User: Which surface of bacterial tRNA-specific adenosine deaminase does this 65-residue minibinder cover?

Target: MQKALQQRNREINSKKRQTSPYDQQFMHEALEFAREAAYAGEVPVGCVIVKDGAIIGVGRNRSIEDNDPSAHAEVIAIRQASQALENYRLTGCTLYVTLEPCAMCAGLIAHARISRVVYGARDEKTGAYGGAFDLQSTAKLNHRVQVDAGVCAKESAALLTAFFGEKRHA

Starting binder: MEESKVERAAKYAVRLIRSLIREFRRSVRSRSGGSGRPESLRALARFLRRVRVVLRSALRFAADQ

Backbone model:
């Protein structure tokens, strides 16, 4: 009985977070930056960081433009949010990103002490929050991040599919 | 006495906009051969879009309080 109740509570909470109007609103903002990335010839990933209801950091993929393999949307947004907070610890922040973070970004998110990550499309190849593997269940990090998946997932995935176009022919 | 959530949101929005201004200036200066009007206008449009996003978020937050 107690196990089933706890499982039911987790399922209810997960569904509630995934359908929040605020989460969809902020993910739509992240999608605008993902579209900007596509226009610039970059993988279409966008990110916004929110604290106390306000956006405090924004980013998009810039790896090609900046000649920087670490210039992912999350990295750009985290650096901006850190400057806005004047603190490298982003406690109380929620990070919204259109594609599931990879291992590099998931590690950075933990170092930044971000409280919650919301992502759109799942990344079966490199996703570190369940897509390819789950960093938090595999490694003993000193900070645990709440992760909510699938907000605006169809829109996010469609943008990636359109950008890569003929991937199935390669 | 203590800083309210609305006051913090405004402070963070100002700091983010200042960061966006710095990025815009860097973008305009680094565009060699892109001194033409269309490149500068595109950079300005991207800057203004980011400012709009920041302001829209802060205004919505304030309205919800």

Expert: It covers the target's strand residues A54 to V58, the adjoining loop at D52 and G53, and the flanking helices. Binder helix 1 reaches toward target Q80 to E86, while binder helix 2 runs along target Y22 to E36. All the structures and binding changes here are computed predictions, unconfirmed by measurement.

User: Binder V54, in helix 2, has no steady contact with the target. Does binding go down after V54F?

Expert: Yes, predicted binding falls sharply, and no reliable bound arrangement emerges. A phenyl ring may be too bulky for the space that valine occupies, though there are no contacts to confirm this. The starting design remains the running best.

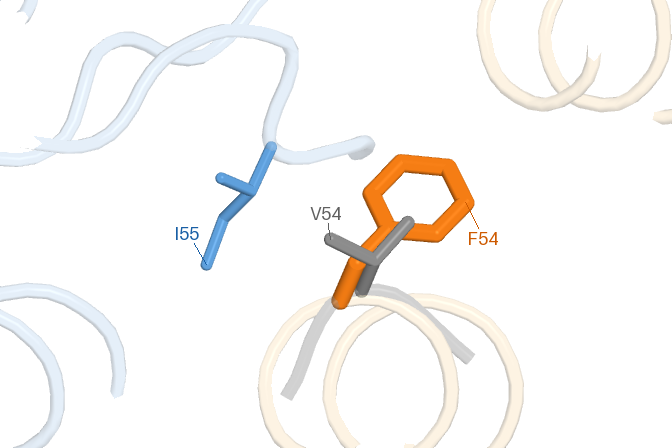
V54F is shown near target I55, with the old side chain gray, the new one orange and target residues blue. Here and below, any dashes link polar atoms that lie close in one sampled model; only those that persist from model to model count as bonds in the text.

User: Binder F61, in helix 2, rests against target D52 and G53. Does F61L bind more tightly than the running best?

Expert: No, it is predicted to bind about as tightly. Leucine only grazes those loop residues, while binder K5 gains contact with target D52. A smaller nonpolar side chain seems adequate here, but F61 stays.

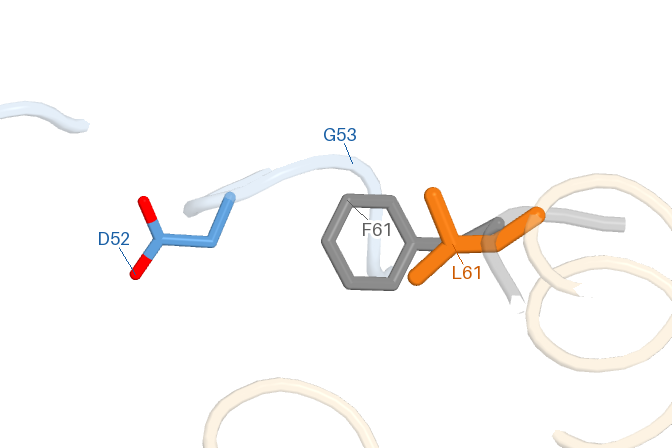
F61L is shown beside target D52 and G53.

User: Binder L16, in helix 1, lies against target I55, I56, G57 and Q80. Where does L16I stand relative to the running best?

Expert: Far behind in predicted binding, and the binder cannot be placed with confidence. Isoleucine is just as greasy as leucine but branches nearer the backbone, so its shape probably fits poorly against the strand. L16 is kept.

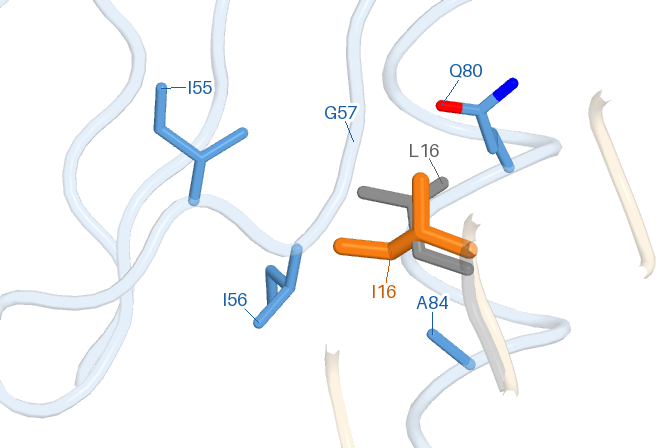
L16I is shown with target I55, I56, G57, Q80 and A84.

User: Binder R56, in helix 2, forms a salt bridge with target E29. Does R56H weaken or strengthen the grip?

Expert: It strengthens the predicted grip. H56 makes no steady target contact, but binder R52 takes over the bridge to E29. Binder V53 and S57 gain contact with target I55 and A54, respectively, while binder L16 loses target I55 and G57. Removing one of two nearby arginines may let the helix settle differently. The R56H design becomes the running best.

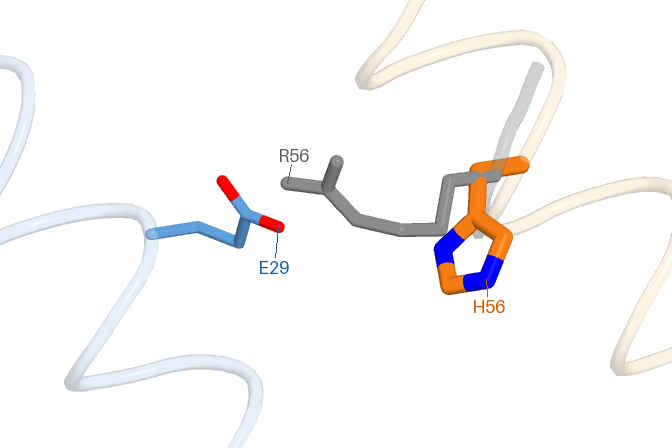
R56H is shown near target E29.

User: Binder L16 now touches target I56 and Q80. Does L16H bind more tightly or more loosely?

Expert: Much more loosely, by prediction, with no dependable model of the complex. Histidine's rigid, polar ring is probably hard to bury against this largely nonpolar patch. The swap is dropped.

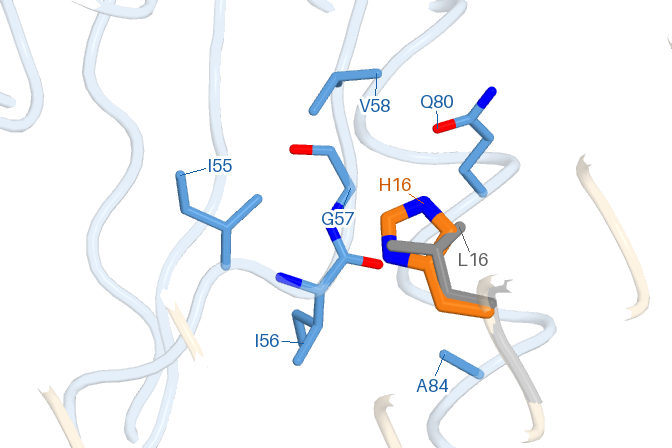
L16H is laid onto the earlier design's pose, with target I55 to V58, Q80 and A84.

User: Binder Y12, in helix 1, leans on target I56 and L85. If I order Y12L, should I expect better or worse binding?

Expert: Far worse, according to the prediction. Leucine keeps target I56 but loses L85. Binder L16 regains target I55, yet the contacts that binder R52, V53 and S57 gained with R56H disappear. Tyrosine's long ring likely spans the gap between strand and helix in a way leucine cannot, so Y12 stays.

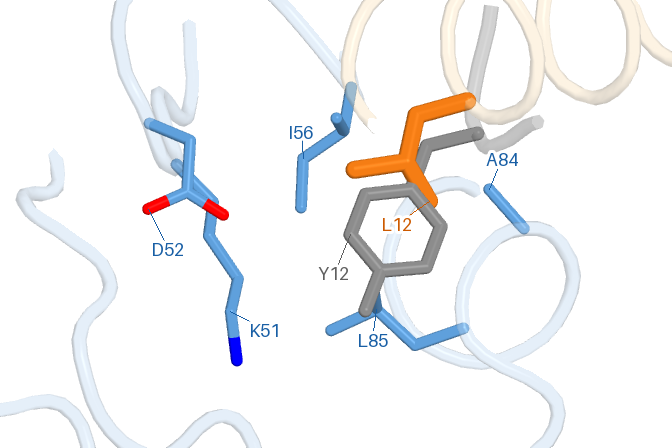
Y12L is shown among target K51, D52, I56, A84 and L85.

User: Binder S19, in helix 1, just brushes target Q83. Does binding go down after S19V?

Expert: No, predicted binding goes up instead. Valine sits against target Q83 and A84, binder Y12 adds target K51 and D52, and binder L16 recovers target I55. Binder R15 loses its hydrogen bond to the target A84 backbone and its contact and salt bridge with E86. Better nonpolar packing on the target helix plausibly outweighs those losses. S19V/R56H is now the running best.

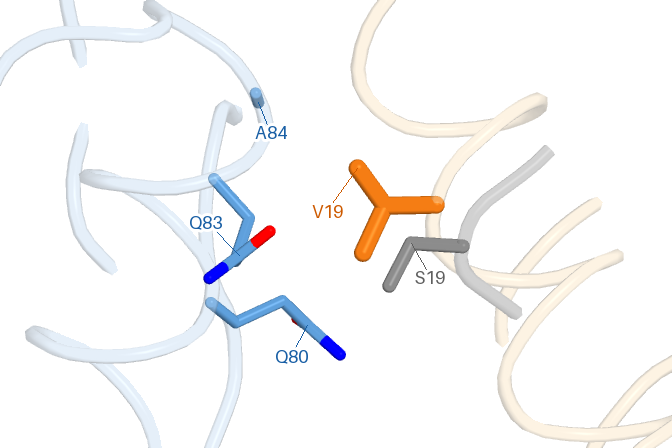
S19V is shown with target Q80, Q83 and A84.

User: Binder F61 still covers target D52 and G53. Does F61N bind more tightly than the running best?

Expert: No, less tightly in the prediction. Asparagine touches target G53 and hydrogen-bonds to the D52 backbone, and binder R49 gains a hydrogen bond to the target E32 backbone. Such bonds compete with water and may not repay the loss of nonpolar cover. F61 is retained.

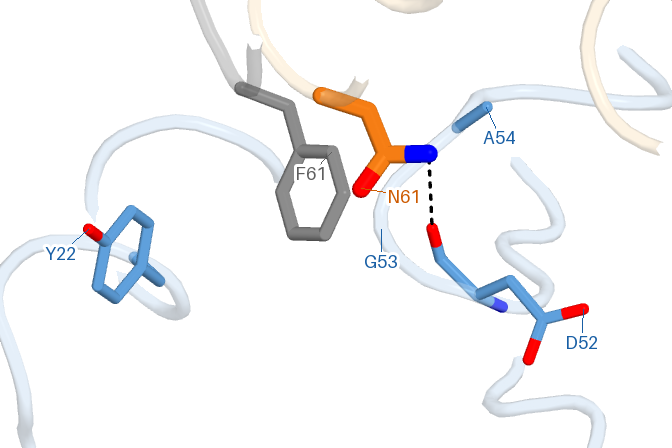
F61N is shown with target Y22, D52, G53 and A54.

User: Binder L20, in helix 1, makes only glancing contact with target Q80. Where does L20A stand?

Expert: Far behind the running best in computed binding, with no trustworthy placement on the target. So light a contact does not explain the drop. Leucine may support the binder's own fold or its neighbors at the interface, and it stays.

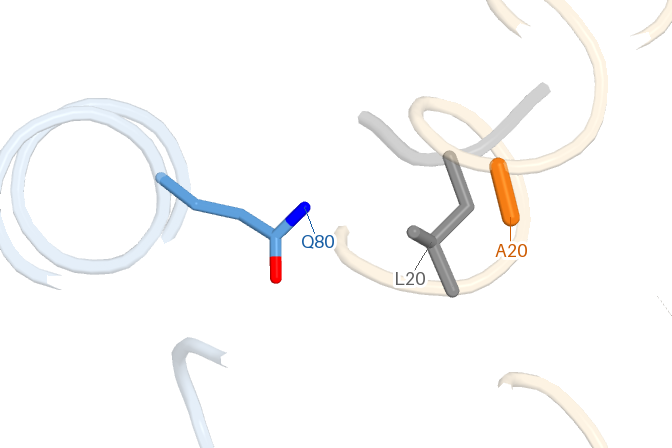
L20A is shown near target Q80.

User: Back at binder F61, over target D52 and G53, does F61H weaken or strengthen the grip?

Expert: It weakens the modelled grip. Histidine touches both residues and hydrogen-bonds to the D52 backbone, but binder Y12 loses target D52 and binder V19 loses target A84. Taken with leucine and asparagine, this suggests that nonpolar character matters more here than a ring or a hydrogen bond. The running best is unchanged.

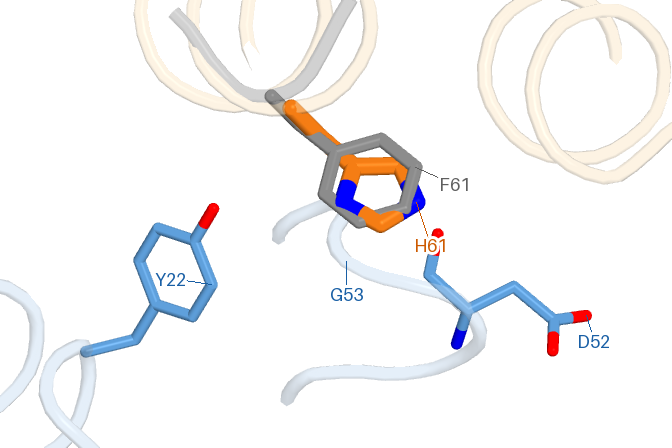
F61H is shown beside target Y22, D52 and G53.

User: Binder R60, in helix 2, lies along target Q25. Does R60L bind more tightly or more loosely?

Expert: Neither; it is expected to bind about as well. Leucine hardly reaches target Q25, which suggests that the arginine contact contributes little. The swap is not carried forward.

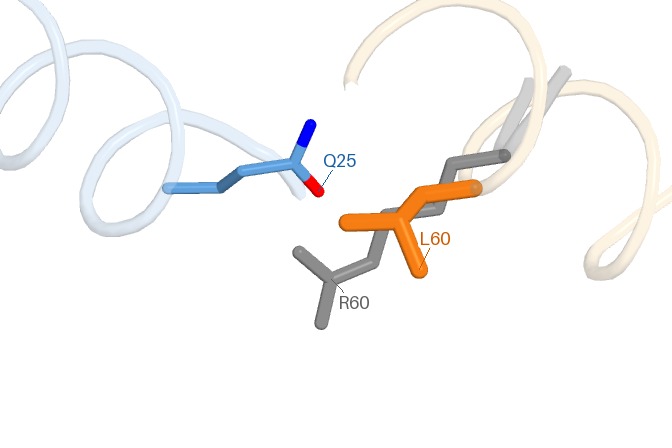
R60L is shown near target Q25.

User: Binder S57, in helix 2, sits against target I55. I'm considering ordering S57A. Does it bind better or worse?

Expert: Better; predicted binding improves. Alanine keeps the I55 contact, binder R15 regains its hydrogen bond to the target A84 backbone, and binder F61 loses contact with target D52. Alanine favors helices and has no hydroxyl to bury beside isoleucine, and either property could help. S19V/R56H/S57A becomes the running best.

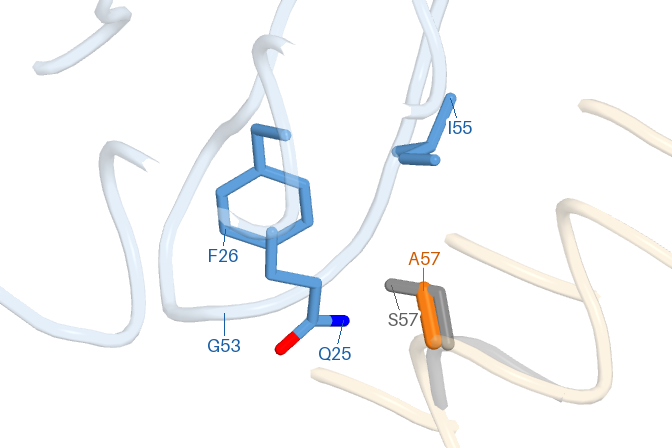
S57A is shown with target Q25, F26, G53 and I55.

User: In this design, binder L16 nestles among target I55, I56, G57, Q80 and A84. Does binding go down if L16H is made now?

Expert: Yes, predicted binding drops steeply, and again no convincing complex forms. The swaps at binder positions 19 and 57 apparently make this site no more welcoming to a polar ring. L16 stays.

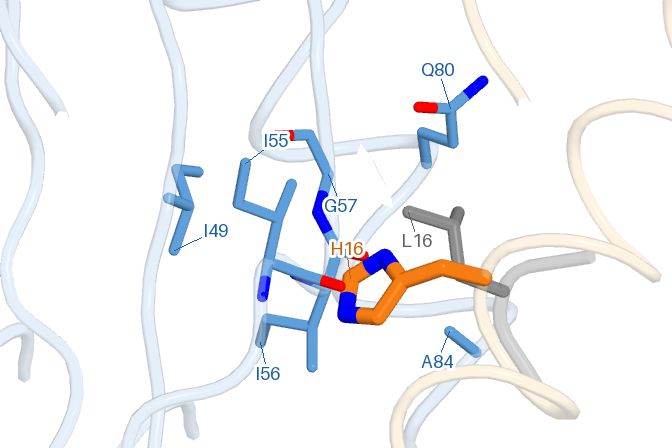
L16H is overlaid on the earlier design's pose, with target I49, I55, I56, G57, Q80 and A84.

User: Binder R15, in helix 1, touches target A84, hydrogen-bonds to the backbone of A84 and L85, and forms a salt bridge with E86. Does R15K bind more tightly?

Expert: No, about as tightly in the prediction. Lysine keeps only the packing against target A84. Arginine's polar links may be exposed enough to water that they add little overall. The running best keeps R15.

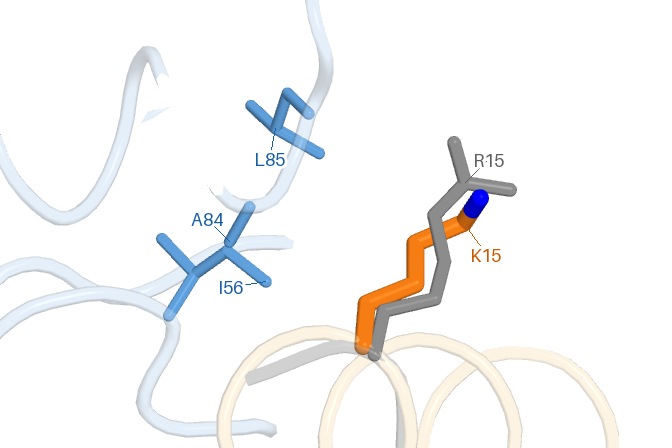
R15K is shown with the old binder laid onto the new pose, near target I56, A84 and L85.

User: Binder R49, in helix 2, forms a salt bridge with target E36. Where does R49T stand?

Expert: Level with the running best in predicted binding. Threonine gives up the bridge and only skims target E32 and F33. Binder R50 also pairs with target E36, which may make R49 dispensable. The swap is not adopted.

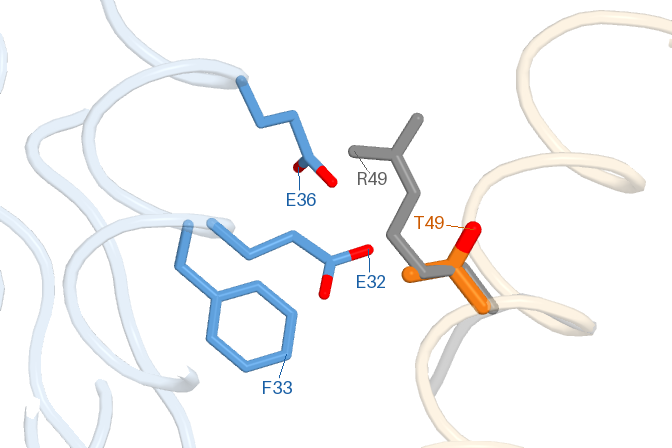
R49T is shown with target E32, F33 and E36.

User: With binder L16 still against target I55, I56, G57, Q80 and A84, does L16M bind more tightly or more loosely?

Expert: Neither; modelled binding is about the same. Methionine contacts target I56, G57, V58 and Q80. Binder E23, V54 and F61 gain packing against target Q80, I55 and D52, respectively, while binder R15 loses its hydrogen bond to target A84. A flexible nonpolar chain can probably adapt where isoleucine and histidine cannot. L16 is kept.

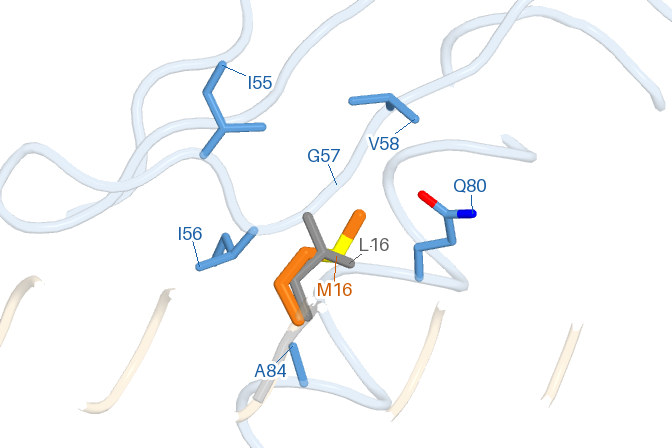
L16M is shown among target I55 to V58, Q80 and A84.

User: Which design comes out best overall?

Expert: S19V/R56H/S57A, which has a confidently modelled interface and is predicted to bind far better than the start.

Final binder: MEESKVERAAKYAVRLIRVLIREFRRSVRSRSGGSGRPESLRALARFLRRVRVVLHAALRFAADQ

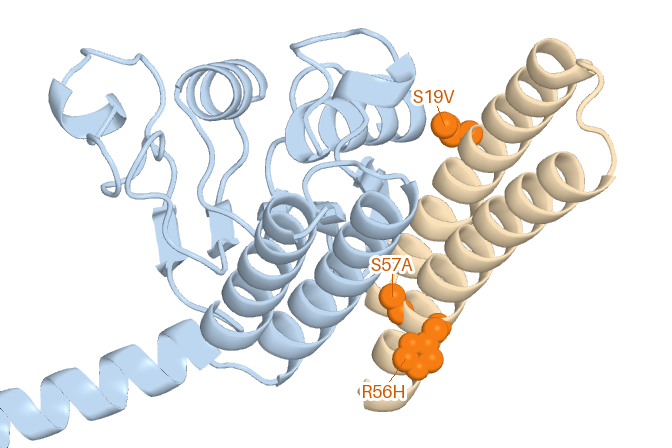
The whole final complex shows the target in pale blue and the binder in pale orange, with side chains that differ from the start as orange spheres.

User: What does this target want from a binder?

Expert: The predictions favor a closely fitted nonpolar center over target I55 to G57 and the neighboring helix at Q80 to L85. On binder helix 1, that means tyrosine rather than leucine at 12, leucine or methionine at 16, valine rather than serine at 19, and leucine retained at 20. On helix 2, they favor alanine at 57 against target I55, and phenylalanine or leucine at 61 over the target loop. Histidine is favored over arginine at 56, probably through an indirect effect.

Binder R8 and R50 pair with target D52 and E36 in the final model, though no swap tests them. The polar contacts of binder R15, R49 and R60 look individually replaceable. The predictions argue against isoleucine or histidine at binder position 16, a bulky ring at 54, shrinking 12 or 20, and trading nonpolar cover at 61 for a hydrogen bond.